# Editing an antibody Fv against 8-oxo-dGTP diphosphatase

The target was 8-oxo-dGTP diphosphatase from Phycisphaerae: MFCEYASHQQKNQLALSAMTKSVACAIIQNDVGQILIGQRQEEGSLPGYWEFPGGGVEPGELPRQAVIREVEEELGVRGVLKAEAEIITIDPRFKLHFFEVTISETPEALYHQELRWVWPKELHDFKMPPGDEPVLQRLAQEALPD

Starting Fv, with heavy (HC) and light (LC) chains each numbered sequentially: VH: QVQLQESGPGLVKPSETLSLTCTVSGFSVSSYWLHWVRQAPGKGLEWLGVIMTKGKTKYNTPFTSRLTISVDTSKNQFSLKLSSVTAADTAVYYCARLESTSLDHWGQGTLVTVSS VL: EIVLTQSPDFQSVTPKEKVTITCRASQSLIFFIHWYQQKPDQSPKLLIKHATQLESGIPSRFSGSGSGTDFTLTINSLEAEDAATYYCQQAFYFPATFGQGTKLEIK

A model of the two together, with the target as the first chain:
């Protein structure tokens, strides 16, 4: 009864919070400073777009929990949260939470069509969602000089 | 200064292949996703397909067996071929580029009539 | 797959009136809907992207609103040059789809 009540409350909270959606995204760098991105499948939303690994925050979940779950689900590896990078509000009802995440194992494309390690200055060569642009610019500016 | 321009035969016989070229300027065909859209006379807009920056294509379901979209980076062009045409393929054909998720620039359109 | 249903199909309007055109999606697009204007014998022109963002060079009398499945294009003070067919469109899912169009005529 107590667990059922909490679950019922979460469903009501989900209905109310349907006006606000949060997505947690992982910025993952390798030893040489390349960023991991994945190409979305052609089925589903934003088909063929490249993105940082991540996904929707689930009911009862914090964005920092969601990013680690999504890294494990999509890449098959354990992630370690290094830092919360920033929050981007695209629309009052839609927020992107970017976290710096480290991995020590080779990621697998368990969700994406393809994974790539790319230099931060090359990110603009990939078709990425419009909400990512501020992060792309920051990563490119922070990249090491040639 | 971004421009797209469709060209090709305005009349095609039934059962033959409709072939169009879109010539672009002010951007590179290798840097954008490029779409074909058509409009039958007096009707609405119908999406045909897209070619993505790495050359991968996606076609609308009714056209998967007849449609080919390709790119020629050396000429800064991309093309449409639609095989086995019928009178139902008579339409104005537009090329357009995708910026983010919207089609921000369109060609002027070219009418293709399928008739004996 | 994603059906975009516009309303009305046709509207005859007087200059300076406010015009509202709706677009309903068969599933949520969040805000990934775009509006195009097509004047007679011309190609479509992007007016509004991502539900609310006015494209550069488009008059401020045009505005967009909505999210999820219900979207609206508003022309606050119609001008004669606004006689056209208006389309909503999505490319959030494949295949990309258009609404059936709304034709505005001037009376």
């Amino acid at each position: 009864m107590f667990c059922e009540y909490a679950s019922h409350q979460q469903k009501n909270q989900l209905a109310l919070s349907a006006m606000t959606k949060s997505v947690a995204c992982a910025i993952i760098q390798n030893d040489v400073g390349q960023i991991l991105i994945g190409q979305r499948q052609e089925e589903g939303s934003l088909p063929g777009y490249w993105e940082f690994p991540g996904g929707g925050v689930e009911p009862g979940e914090l964005p920092r929990q969601a990013v680690i779950r999504e890294v494990e689900e999509e890449l098959g590896v354990r992630g370690v949260l290094k830092a919360e990078a920033e929050i981007i509000t695209i629309d009052p009802r839609f927020k992107l939470h970017f976290f710096e995440v480290t991995i020590s194992e080779t990621p697998e494309a368990l969700y994406h069509q393809e994974l790539r390690w790319v230099w931060p200055k090359e990110l603009h060569d990939f078709k990425m969602p419009p909400g990512d642009e501020p992060v792309l610019q920051r990563l490119a500016q922070e990249a090491l000089p040639d | 200064q971004v421009q797209l321009q469709e060209s090709g035969p305005g009349l095609v016989k039934p059962s033959e292949t409709l072939s169009l070229t879109c010539t672009v300027s002010g951007f590179s065909v290798s840097s954008y996703w490029l779409h074909w859209v058509r409009q039958a006379p007096g009707k609405g807009l119908e999406w045909l397909g897209v070619i993505m920056t790495k050359g991968k294509t996606k076609y609308n379901t009714p056209f998967t067996s007849r449609l080919t979209i390709s790119v020629d980076t050396s000429k800064n062009q991309f093309s449409l071929k639609l095989s086995s045409v019928t009178a139902a393929d008579t339409a104005v054909y537009y090329c357009a580029r995708l910026e983010s998720t919207s089609l921000d620039h369109w060609g002027q359109g070219t009418l293709v009539t399928v008739s004996s | 797959e994603i059906v975009l249903t516009q309303s009305p199909d046709f509207q005859s309007v007087t200059p300076k009136e406010k015009v509202t055109i709706t677009c309903r999606a068969s599933q949520s697009l969040i805000f990934f809907i775009h509006w195009y204007q097509q004047k007679p014998d011309q190609s479509p022109k992007l007016l509004i992207k991502h539900a609310t963002q006015l494209e550069s060079g488009i008059p401020s009398r045009f505005s967009g609103s909505g999210s999820g499945t219900d979207f609206t294009l508003t022309i606050n003070s119609l001008e004669a040059e606004d006689a056209a067919t208006y389309y909503c469109q999505q490319a959030f899912y494949f295949p990309a789809t258009f609404g059936q169009g709304t034709k505005l005529e001037i009376k």

Every structure and outcome here came from prediction and scoring, with no affinity measured.

## The CDR-H3 and light-chain loops, and the CDR-H1 edge

Step 1 combined HC S100H with LC F31P/F92L. In CDR-H3, HC S100 had made a backbone hydrogen bond to target Y49. LC F31 had rested on target I90 and F94, while LC F92 had covered target S45 and L46 and paired its backbone with that of L46. The variant was far inferior by the score, and the starting design remained the parent. No reliable pose emerged, so new contacts could not be read. Proline may have distorted CDR-L1, but any of the edits could have been responsible.

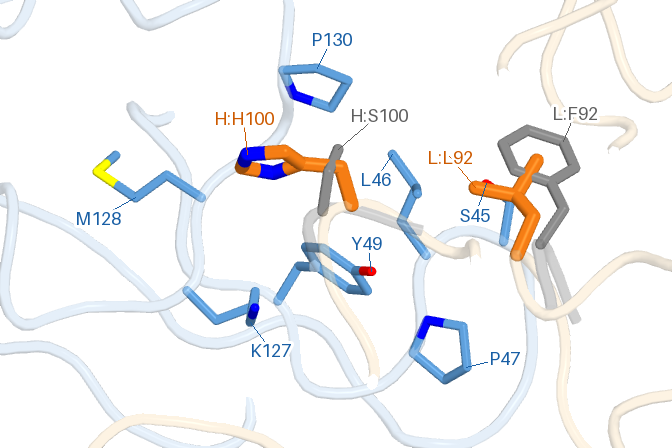
LC F92L and HC S100H overlaid on the parent's pose near target S45, L46, Y49 and P130, with old side chains gray, new ones orange and target residues blue. Only one of the repeated predictions is pictured each time, with dashes for its possible hydrogen bonds; the discussion ignores those that don't recur across predictions.

Step 2 made HC Y32E in CDR-H1, where the tyrosine had no stable contact with the target. This design was expected to be a stronger binder and became the parent. The glutamate formed a salt bridge with target K127, probably helping by placing a complementary charge beside a lysine already held by HC W33 and L98. CDR-H3 adjusted too: the backbone bond to target Y49 passed from HC S100 to T101, and S100 settled against target P130.

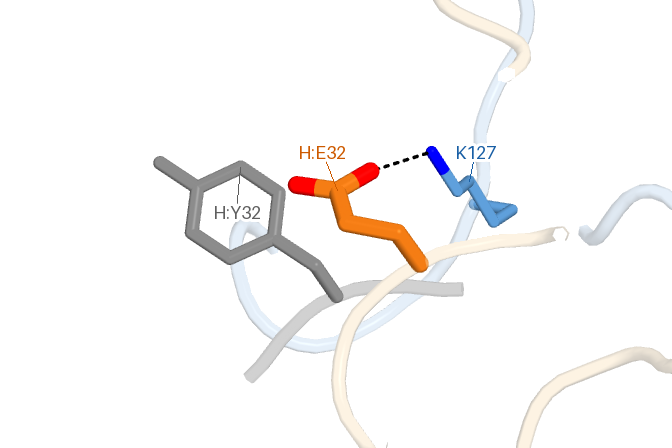
HC Y32E with target K127.

Step 3 tried LC H50N/A91L/F92H. LC H50 had leaned on target P130, A91 had made no lasting contact, and F92 had touched target A6, S45 and L46. The score placed the variant as inferior, and it was dropped. LC N50 only grazed P130, and L91 found no partner. LC H92 kept the S45 and L46 contacts, backbone bond included, and met target Y5 instead of A6. CDR-H3 contacts also shuffled. Removing a ring from the proline's surface was a plausible cost, though that edit was not tested alone.

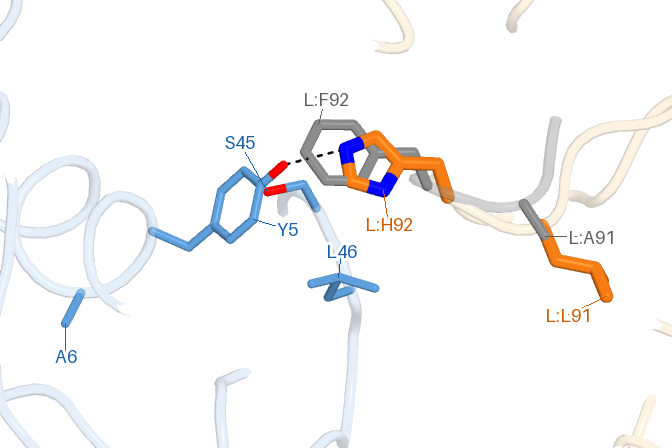
LC F92H/A91L with target Y5, A6, S45 and L46.

Step 4, HC S31W, replaced a serine that just brushed target K127. The variant was about level by the score, so the parent stayed. The tryptophan made no persistent contact, suggesting that extra bulk at this edge had nothing to bury itself against.

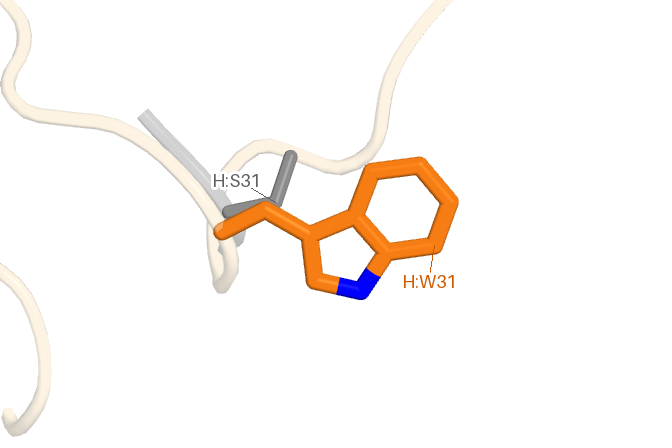
HC S31W, with no target residue near enough to draw.

## CDR-H2 and the nonpolar contacts

Step 5 introduced HC M52R in CDR-H2, where methionine had only skimmed target E42. The result was superior by the score and was carried forward. Arginine formed a salt bridge with E42, which had also been the partner of HC K56 from the start. A long side chain with a positive tip probably suited this carboxylate better than a neutral thioether did.

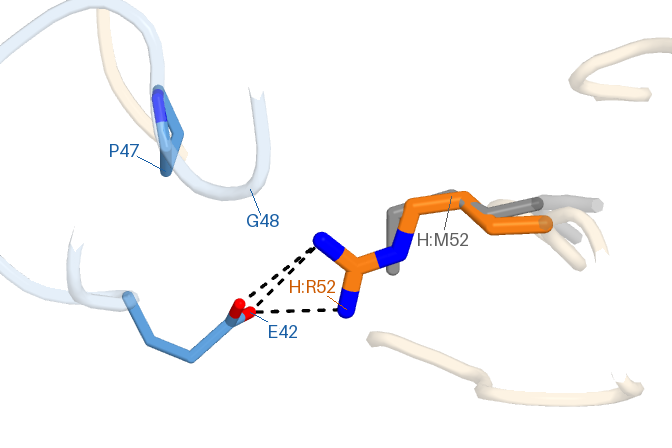
HC M52R with target E42, P47 and G48.

Step 6 joined HC S31I/S100M to LC F94L. HC S31 had lightly touched target K127, HC S100 had been in marginal contact with target Y49 and P130, and LC F94 had lain against target P47. A much weaker binder was expected, and the edits were discarded.

The new side chains nevertheless all found partners. HC I31 reached target D125, LC L94 kept P47, and HC M100 spread over target L46, Y49, P129 and P130, with a backbone bond to Y49. Meanwhile LC F32 and H50 lost P130, and LC F31 moved from target I90 to R93. The methionine may have gained its contacts by displacing the light chain, although the combination left this uncertain.

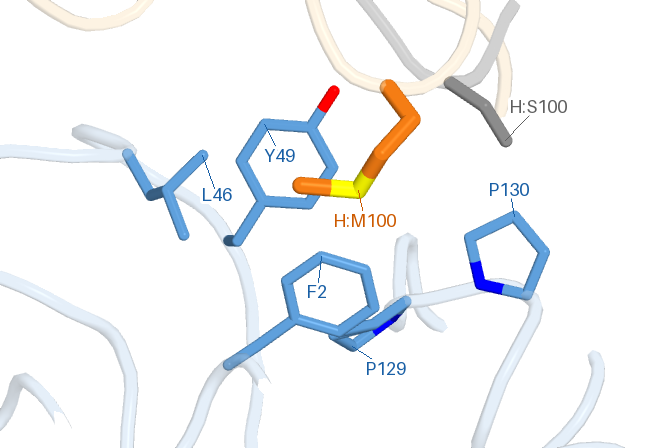
HC S100M with target F2, L46, Y49, P129 and P130.

Step 7 exchanged aromatic side chains for aliphatic ones through LC F31I/F32V/F94L. In the parent, LC F31 sat on target I90 and D91, F32 on target L46 and P130, and F94 on target P47. Expected to be a stronger binder, this variant took over as parent.

LC I31 held I90, both I31 and V32 met target M1, and L94 retained P47. HC R52 added a hydrogen bond to the P47 backbone. HC T101 gained P130 but lost its backbone bond to target Y49, and HC E99 lost a salt bridge to target K127. Smaller nonpolar groups may have let the chains seat better, but no single edit could be credited.

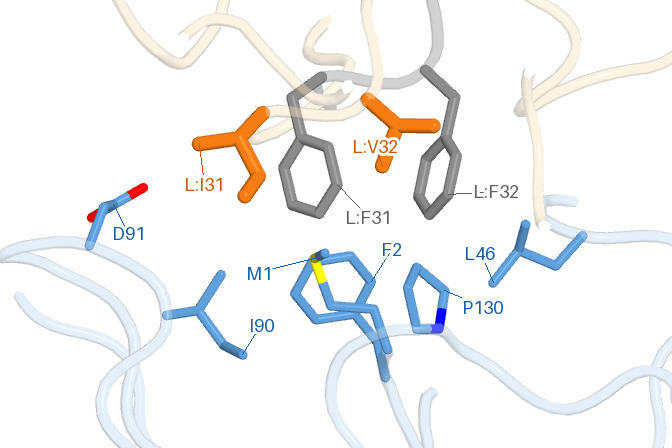
LC F31I/F32V with target M1, L46, I90, D91 and P130.

Step 8 was HC R52I. The arginine had bridged to target E42 and hydrogen-bonded to the backbone of target P47. By the score the change was far inferior, and arginine stayed. Isoleucine made no steady contact, and HC K56 lost its packing against E42. The HC E99 bridge to target K127 returned, but apparently could not make up for a short, uncharged side chain facing the acid.

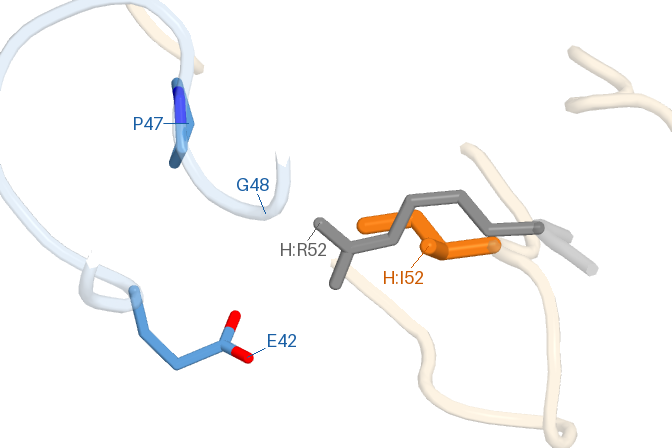
HC R52I with target E42, P47 and G48.

Step 9 moved one position along with HC T53P, at a threonine that had no regular target contact. It proved superior by the score and became the parent. Proline did not engage the target either, and HC R52 lost its bond to the target P47 backbone, so the contacts did not explain the gain. Proline restricts backbone motion and may have steadied a useful CDR-H2 conformation.

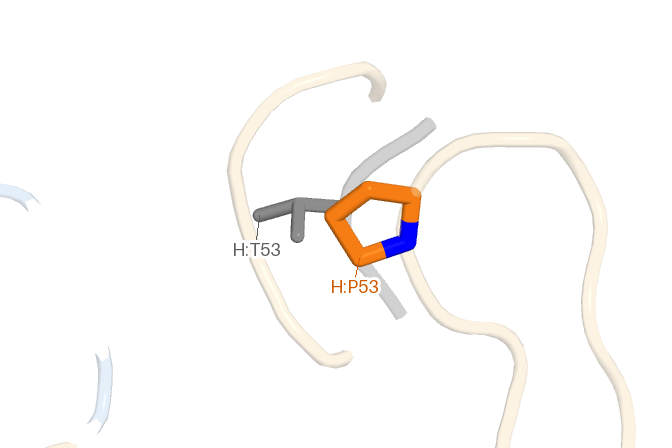
HC T53P, with no target residue within drawing range.

## CDR-L1 and CDR-H3 at target I90 and Y49

Step 10 applied LC I31H to the isoleucine resting on target I90. The variant was expected to be a much weaker binder and was set aside. Histidine still touched I90, so lost contact was not the explanation. Since phenylalanine and isoleucine had both been accommodated here, a polar ring may have been costly to strip of water against this hydrocarbon surface.

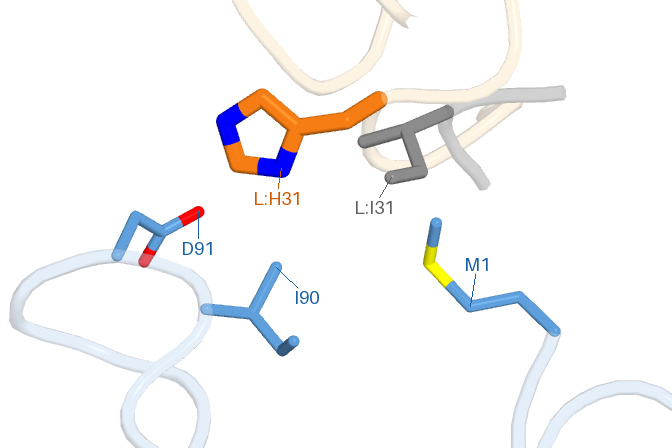
LC I31H with target M1, I90 and D91.

Step 11 tested HC T101V, where threonine had packed against target Y49 and P130. It came out far inferior by the score, leaving the parent unchanged. Valine kept both contacts and added target L46, while LC I31 and F92 picked up target M1 and F2, respectively. These gains did not account for the decline. Valine has nearly the shape of threonine, so the missing hydroxyl may have supported the loop or its hydration.

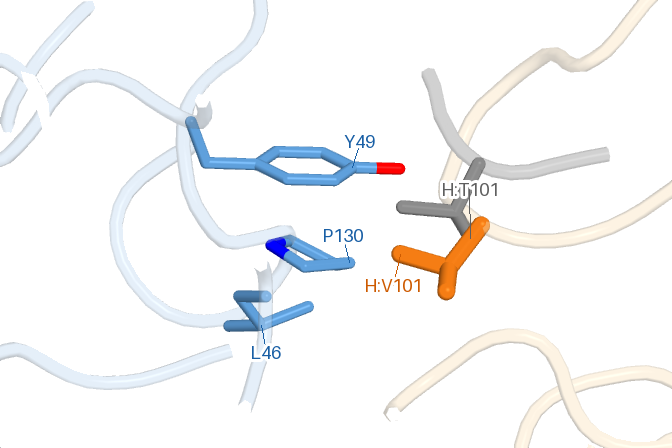
HC T101V with target L46, Y49 and P130.

## Around target E42 and the S45 to Y49 stretch

Step 12 paired HC R52N/K56N with LC I30V. Both basic residues had formed salt bridges with target E42, HC K56 had also hydrogen-bonded to target Q113, and LC I30 had contacted target I90 and F94. The expectation was a far weaker binder, and nothing was kept. HC N52 scarcely reached E42, while N56 made a hydrogen bond to it. LC V30 preserved the old packing. Losing the salt bridges was the likeliest cause, even though HC K54 escaped the like charge of target R116 and bonded to target Q39.

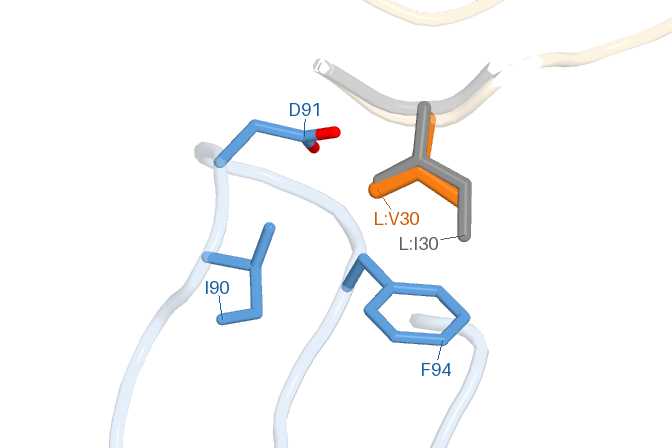
LC I30V with target I90, D91 and F94.

Step 13 combined HC W33M/S100V with LC F92L. HC W33 had spanned target G48, Y49 and K127, and HC S100 had made its backbone bond to Y49. LC F92 had lain over target S45 and L46, bonded backbone to backbone with the latter. Far inferior by the score, the variant was rejected. It could not be placed on the target with confidence. Removing broad aromatic surfaces from both chains may have undermined the fit, but the individual effects were unresolved.

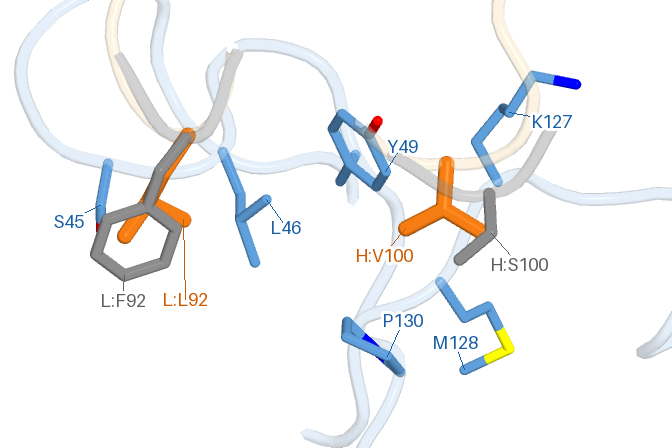
LC F92L and HC S100V overlaid on the parent's pose near target S45, L46, Y49, K127 and P130.

Step 14 made HC R52Y at the arginine paired with target E42. This was expected to be a weaker binder, and the parent was retained. Tyrosine made only glancing contact with target E42 and P47, and HC K56 lost its bond to target Q113. The penalty was smaller than with isoleucine, perhaps because tyrosine is longer and has a polar tip, but neither supplied a positive charge.

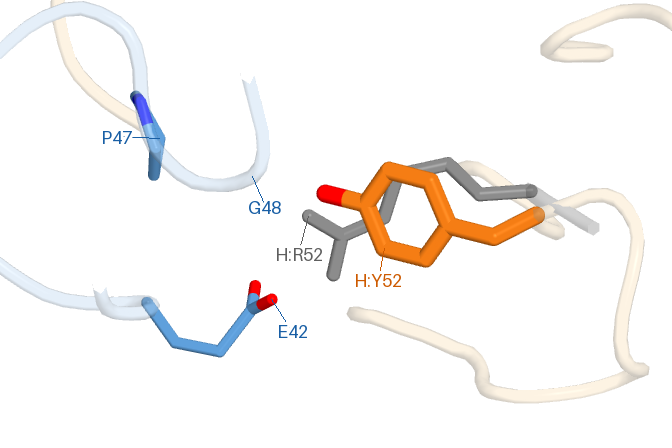
HC R52Y with target E42, P47 and G48.

## The whole interface

The best design was the one from step 9, carrying HC Y32E/M52R/T53P and LC F31I/F32V/F94L. It was far superior to the start by the score, and its interface was confidently predicted.

Final sequence: VH: QVQLQESGPGLVKPSETLSLTCTVSGFSVSSEWLHWVRQAPGKGLEWLGVIRPKGKTKYNTPFTSRLTISVDTSKNQFSLKLSSVTAADTAVYYCARLESTSLDHWGQGTLVTVSS VL: EIVLTQSPDFQSVTPKEKVTITCRASQSLIIVIHWYQQKPDQSPKLLIKHATQLESGIPSRFSGSGSGTDFTLTINSLEAEDAATYYCQQAFYLPATFGQGTKLEIK

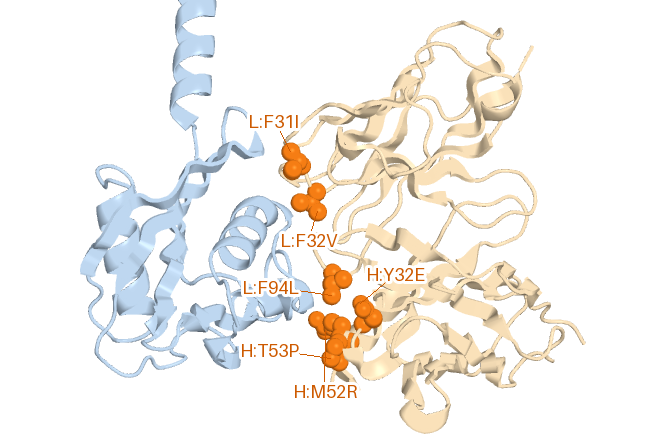
The final complex, with the target pale blue, the binder pale orange and side chains that differ from the start as orange spheres.

The predictions favored complementary charges on the heavy chain: glutamate at HC 32 for target K127, and arginine at HC 52, alongside HC K56, for target E42. Single edits also supported proline at HC 53, threonine over valine at HC 101, and isoleucine over histidine at LC 31, facing target I90. The smaller side chains at LC 31, 32 and 94 were favored as a group. In the models, HC W33 and S100 and LC F92, Y93 and L94 held the target's G44 to Y49 stretch, while LC H50 and HC T101 covered target P130.

The predictions disfavored neutral replacements for HC R52. Enlarging HC S100 or replacing HC W33, LC H50 or LC F92 also fared poorly, though only tested in combinations. Extra contacts alone were no guide: the favored designs matched charge to charge and kept nonpolar side chains against nonpolar surface.